Shaping a minibinder against GrpE

The target is GrpE from Buchnera aphidicola, a nucleotide exchange factor for the chaperone DnaK.

Target sequence: MKYEKKNNELHETKKNSKFYKIEKKIKILKKNIVELKKIEEKKIEKLFFRSEKDIQNAHKFSLETEISNFLPIIDSLERAIDTVKNMDSLIQEIPISLKLILNLLLNLLKEFHIRVIFDEKKLFNPDIHQAVVMIPSETIEKNNIISVMQKGYILHNRLLRAALVTVSSGKNKN

Starting binder: VRRRSRRERLRAAEAAQAIFKFAERFSRAGNPAGASPAERRRRRAAFKKLKKVLKKLLKALAEPD

The predicted pose of the binder on its target:
């Protein structure tokens, strides 16, 4: 009787200790699962935000190639206006219509966030300008643009075509 | 004089046709994401004005003297 009672209490104590250890381990694992879920949720949120930004950029620039291929046509229209303007003609309806079309076209490009690069008498910037030639100038400071030979264009924040410019080399010393 | 005028009318017609084709392609492709309803309305109005003037010019250039 004495030995059985002592053995039963030890067995109960050992049993309770085993269940207590298991319950502690379960609690720790549940806490770890909650922490991992929080980390995963933050990772998913970051990826979603980046993916949305990439989609927006793709839509912004979806027309880049078509616009770039059209720029020479705008150049040809401007040359045609200059040619017809110099005609000795009694009727000037054609030059007026061409100028109106150019203005409407340039306004349309503005609605698509296209800006023109036409920086006469400003500092040369190799990021958006391409120097064709450097020539001396008495009135234009060195490294400033004298004239724009061909207009450049920017779509939002991306260069479509650099402006072709002549740049001042400064005053002629001789 | 009449030959030179005909050549220049042909050049103007070719330019106007190229711009018209561009305006049609661009208006069909040009509804980028993020455009507001007001922006879309202004773009449609600008395309309409441009197409109208181009059609008038092309018609005038095609007519005989």
């Amino acid at each position: 009787m004495k030995y059985e009672k002592k053995n039963n209490e030890l067995h109960e104590t050992k049993k309770n200790s085993k269940f207590y250890k298991i319950e502690k381990k379960i609690k720790i694992l549940k806490k770890n699962i909650v922490e991992l879920k929080k980390i995963e949720e933050k990772k998913i949120e970051k990826l979603f935000f980046r993916s949305e930004k990439d989609i927006q950029n793709a839509h912004k620039f979806s027309l880049e190639t078509e616009i770039s291929n059209f720029l020479p046509i705008i150049d040809s229209l401007e040359r045609a206006i200059d040619t017809v303007k110099n005609m000795d003609s009694l009727i000037q309806e054609i030059p007026i219509s061409l100028k109106l079309i150019l203005n409407l076209l340039l306004n349309l490009l503005k609605e698509f966030h296209i800006r023109v690069i036409f920086d006469e008498k400003k500092l040369f910037n190799p990021d958006i300008h391409q120097a064709v030639v450097m020539i001396p100038s008495e009135t234009i400071e060195k490294n400033n643009i004298i004239s724009v030979m061909q207009k450049g264009y920017i779509l939002h924040n991306r260069l479509l075509r650099a402006a072709l410019v002549t740049v001042s080399s400064g005053k002629n010393k001789n | 004089v009449r030959r030179r005028s005909r050549r220049e009318r042909l050049r103007a017609a070719e330019a106007a046709q190229a711009i018209f084709k561009f305006a049609e392609r661009f208006s069909r492709a040009g509804n980028p994401a993020g455009a507001s309803p007001a922006e879309r309305r202004r773009r449609r109005a600008a395309f309409k004005k441009l197409k109208k003037v181009l059609k008038k010019l092309l018609k005038a250039l095609a007519e005989p003297d």

The binder has 65 residues, arranged as two helices joined by a loop, and at first it has no reliable placement on GrpE. Every structure and verdict here comes from computation, with no affinity measured. Each step mutates the baseline, the best design so far, and is judged against it. Mutated residues are always the binder's.

Step 1. L50→S and V53→D put polar side chains into helix 2, where neither original residue has a known partner. The pair is predicted to be damaging, and the binder remains unplaced. Losing hydrophobic surface may be the cost, though the two mutations cannot be separated.

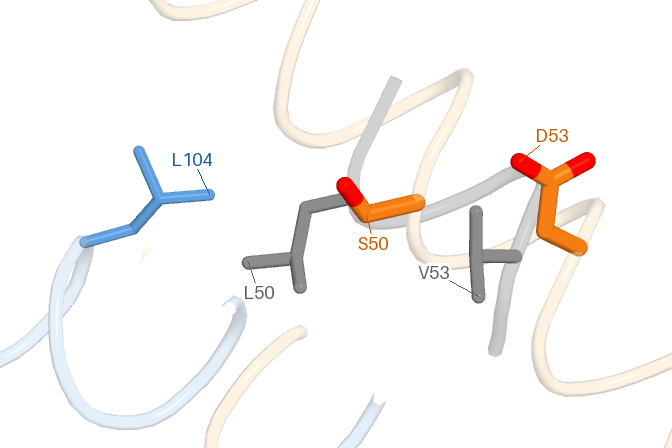
L50→S and V53→D near target L104, with the old binder overlaid on the new pose, old side chains in gray, new ones in orange and target residues in blue. Dashes in these pictures mark polar contacts in a single prediction; only those that persist from model to model count as bonds in the text.

Step 2. A13→M in helix 1 and A33→M in the loop lengthen two alanines with no established contacts. Together they are predicted to be tolerated, with no real change. M33 rests against target I55 and H59, while M13 finds no consistent partner. Extra contact alone is evidently not enough, and the baseline stays.

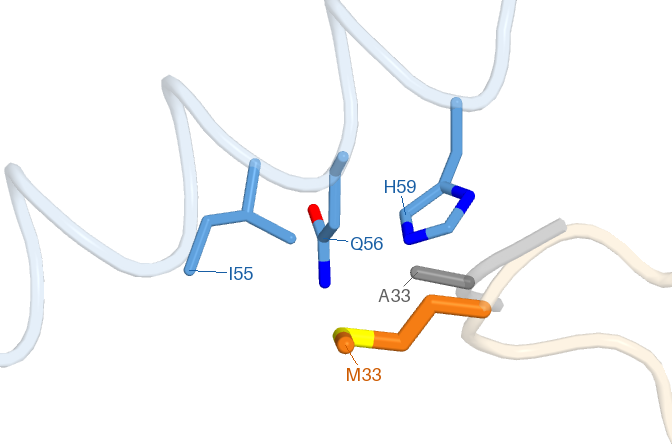
A33→M beside target I55, Q56 and H59.

Step 3. R43→Y exchanges a helix 2 arginine, its partners unknown, for an aromatic ring. The prediction is that this is damaging. With the placement still uncertain, the lost positive charge or reach is only a possible explanation.

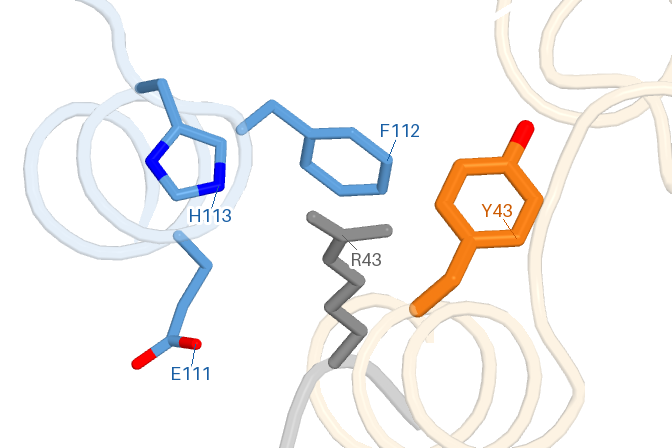
R43→Y with target E111, F112 and H113.

Step 4. L61→M alters a leucine late in helix 2 that has no defined contacts. It is predicted to be tolerated, leaving things level and the binder unplaced. The two side chains are similarly hydrophobic, which may be why.

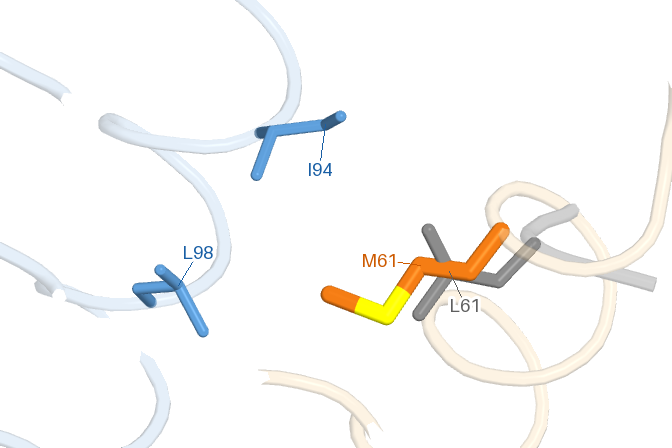
L61→M with target I94 and L98.

Step 5. F47→M trades a helix 2 ring, also without assigned partners, for a flexible chain. This comes out as tolerated, with no predicted gain or clear pose. The ring seems dispensable at this stage.

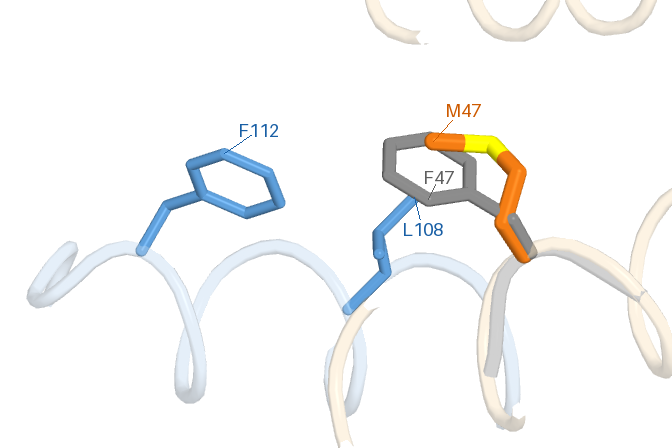
F47→M with target L108 and F112.

Step 6. A18→L adds bulk to helix 1, and K49→Q removes a charge from helix 2. Neither old residue has dependable contacts. The combination is predicted to be tolerated but neutral, and no settled interface emerges to interpret.

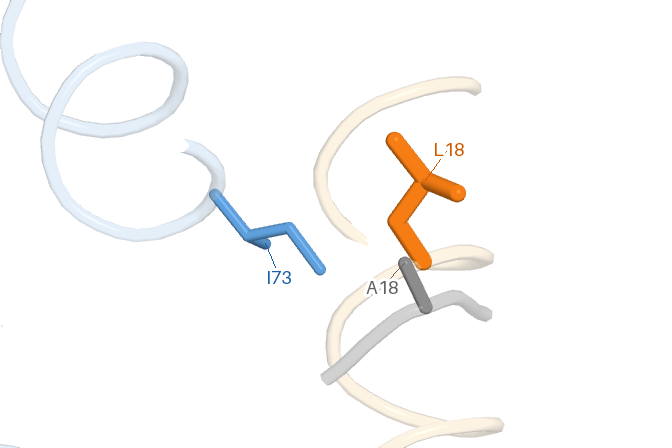
A18→L beside target I73.

Step 7. I19→K puts a charge in helix 1, replacing an isoleucine whose neighbors on GrpE are undetermined. Here the predicted effect is damaging. The pose remains unresolved, but lysine would be a poor substitute if this position needs to be buried.

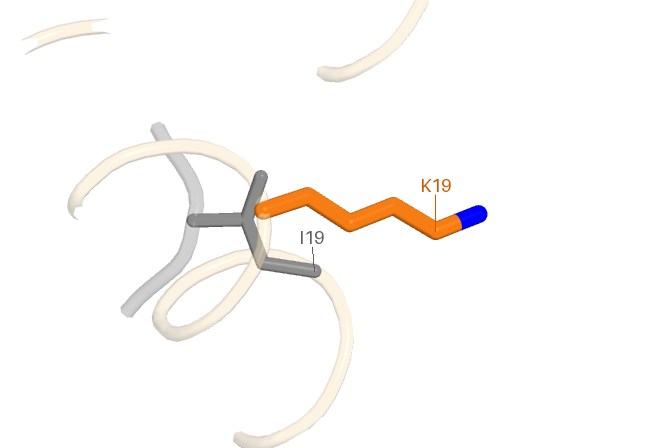
I19→K, with the old binder overlaid on the new pose and no target residue near enough to draw.

Step 8. P32→L replaces the proline at the end of helix 1, which has no known contact. Leucine is predicted to be tolerated, making little difference. Freeing the backbone from proline's ring does not settle the binder on GrpE.

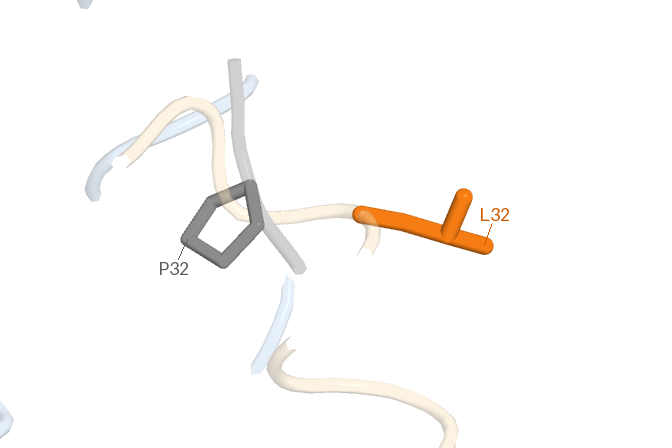
P32→L, with the old binder overlaid on the new pose and the target too distant to draw.

Step 9. F22→Y adds a hydroxyl to a helix 1 ring with no reliable partners yet. The mutation is predicted to be tolerated, without improvement. Y22 lies against target F70 and I73, a sensible setting for an aromatic residue, but the baseline keeps phenylalanine.

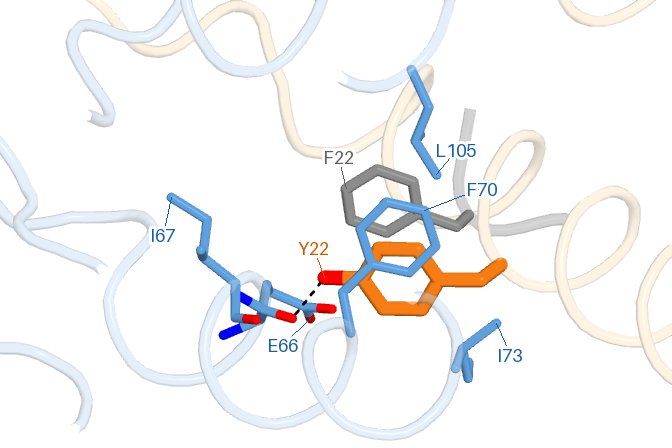
F22→Y among target E66, I67, F70, I73 and L105.

Step 10. L50→A shortens the helix 2 leucine, whose contacts are still undefined. This is predicted to be damaging, and no trustworthy pose appears. Since the mutation stands alone and adds no polar group, it suggests that leucine's hydrophobic bulk matters.

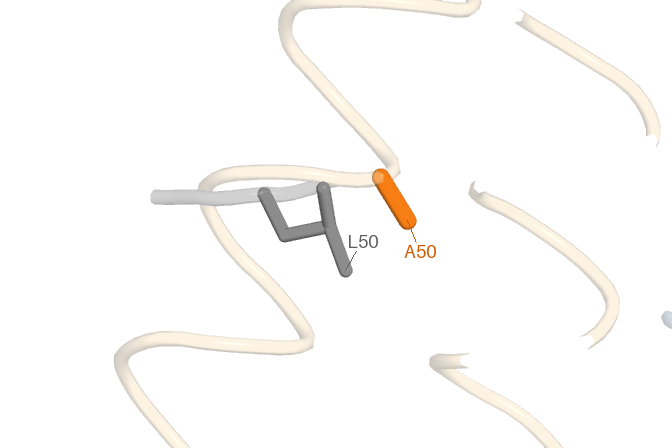
L50→A, with the old binder overlaid on the new pose and no target residue in drawing range.

Step 11. A12→I enlarges a helix 1 alanine that has no established partner. It is predicted to be advantageous and becomes the new baseline. The binder now has a definite placement, with I12 against target L98. The branched side chain probably reaches a hydrophobic patch that alanine cannot, helping to anchor the helix.

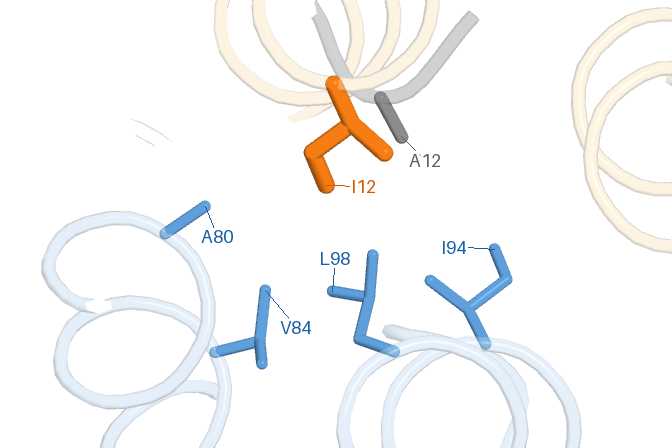
A12→I with target A80, V84, I94 and L98.

Step 12. F26→I and P32→G both fall in helix 1. F26 sits against target L63, I67 and F112, whereas P32 makes no lasting contact. The pair is predicted to be advantageous, and both are carried forward. I26 keeps L63 and F112 and exchanges I67 for L108, while G32 stays out of contact. Binder F22 gains target I67, L105 and L109, although A18 and I19 lose target I73 and F47 loses target L108. The smaller residue at 26 may let F22 settle deeper, but glycine could also contribute through the backbone.

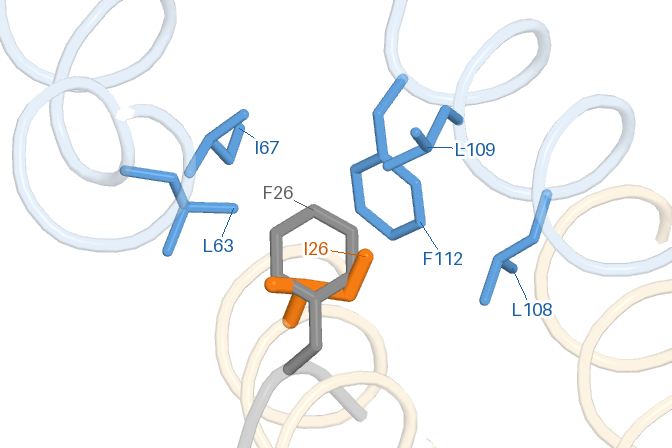
F26→I among target L63, I67, L108, L109 and F112.

Step 13. L50→F enlarges a leucine now seen nestled among target I101, L104 and L105. Phenylalanine is predicted to be severely damaging, and the binder loses its defined placement. The rigid ring probably crowds the site. Alongside the alanine and serine results, this points to a need for a hydrophobic side chain of about leucine's size.

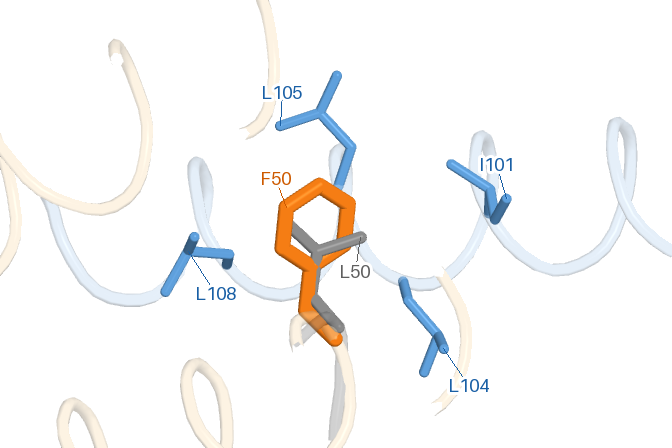
L50→F with target I101, L104, L105 and L108.

Step 14. R43→L and A46→F change helix 2. R43 hydrogen-bonds to the backbone of target E111 and leans on E111 and F112, while A46 meets target L108. The predicted result is strongly damaging, with no dependable pose left. Leucine cannot make arginine's hydrogen bond, and phenylalanine may not fit where alanine does. Either could be responsible, though the earlier tyrosine result also argues for arginine at 43.

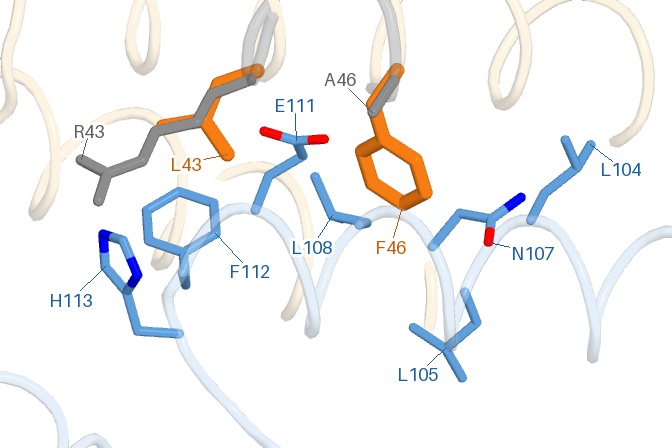
R43→L and A46→F overlaid on the earlier design's pose, near target L104, L108, E111 and F112.

Step 15. G32→Q changes a residue with no persistent contact, and V53→L lengthens one touching target L100, I101 and L104. Together they are predicted to be highly damaging. L53 keeps the same partners and Q32 gains none, but I26 loses target L108 and R43 no longer rests against target E111. A slight shift of the binder is conceivable, yet these contacts explain neither the size of the drop nor which mutation causes it.

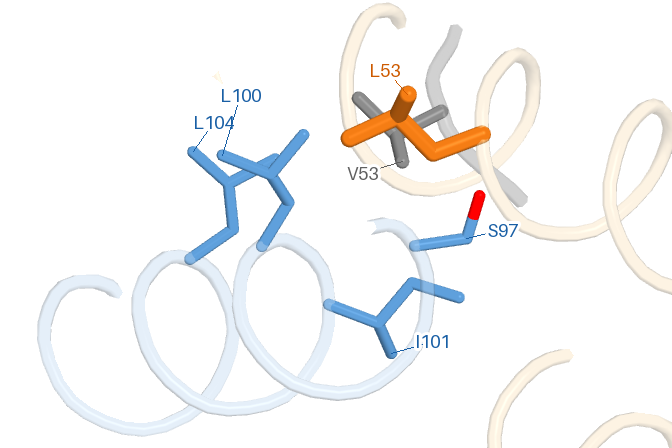
V53→L with target S97, L100, I101 and L104.

Step 16. A15→I enlarges a helix 1 alanine that has no regular contact with GrpE. This is predicted to be strongly advantageous, and it is kept. I15 fits against target S76 and L77, and binder A18 regains target I73. One turn from I12, the new isoleucine likely fills a gap and extends the same hydrophobic ridge. The gain comes even though binder R11 moves close to the like-charged target R79.

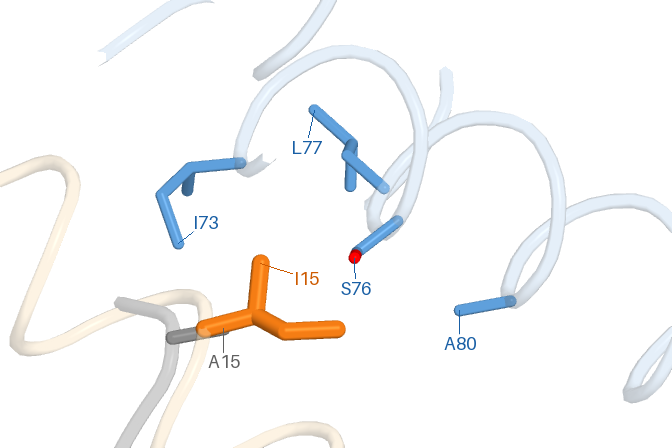
A15→I with target I73, S76, L77 and A80.

The best design overall carries A12→I, A15→I, F26→I and P32→G. It is predicted to be far better than the start, and its modelled interface is confident.

Final binder: VRRRSRRERLRIAEIAQAIFKFAERISRAGNGAGASPAERRRRRAAFKKLKKVLKKLLKALAEPD

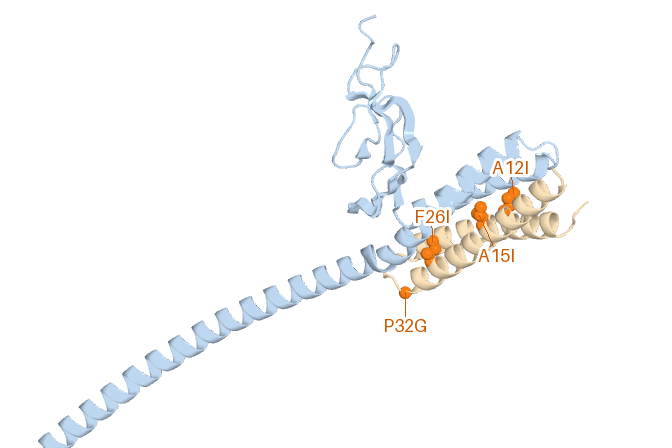
The final complex, with GrpE in pale blue, the binder in pale orange and the side chains that differ from the start as orange spheres.

For this largely hydrophobic, helical face of GrpE, the predictions favor closely fitted nonpolar side chains on both binder helices. Helix 1 benefits from isoleucine at 12, against target L98, and at 15, against S76 and L77. The strip continues through binder I19 on target F70 and L105, an aromatic residue at 22 on I67, F70 and L109, and I26 on L63, L108 and F112. The support for I26 is shared with G32.

On helix 2, the predictions favor leucine at 50, against target I101, L104 and L105, flanked by the small A46 and V53. Polar contacts line the edges: binder R43 hydrogen-bonds to the backbone of target E111, while binder R25 and R42, never mutated here, form salt bridges with target E66 and E111.

The predictions argue against shrinking or enlarging L50, placing lysine at 19, or replacing R43. Extra bulk at 46 or 53 and a charge at 53 also deserve caution, although each was tried only alongside another mutation.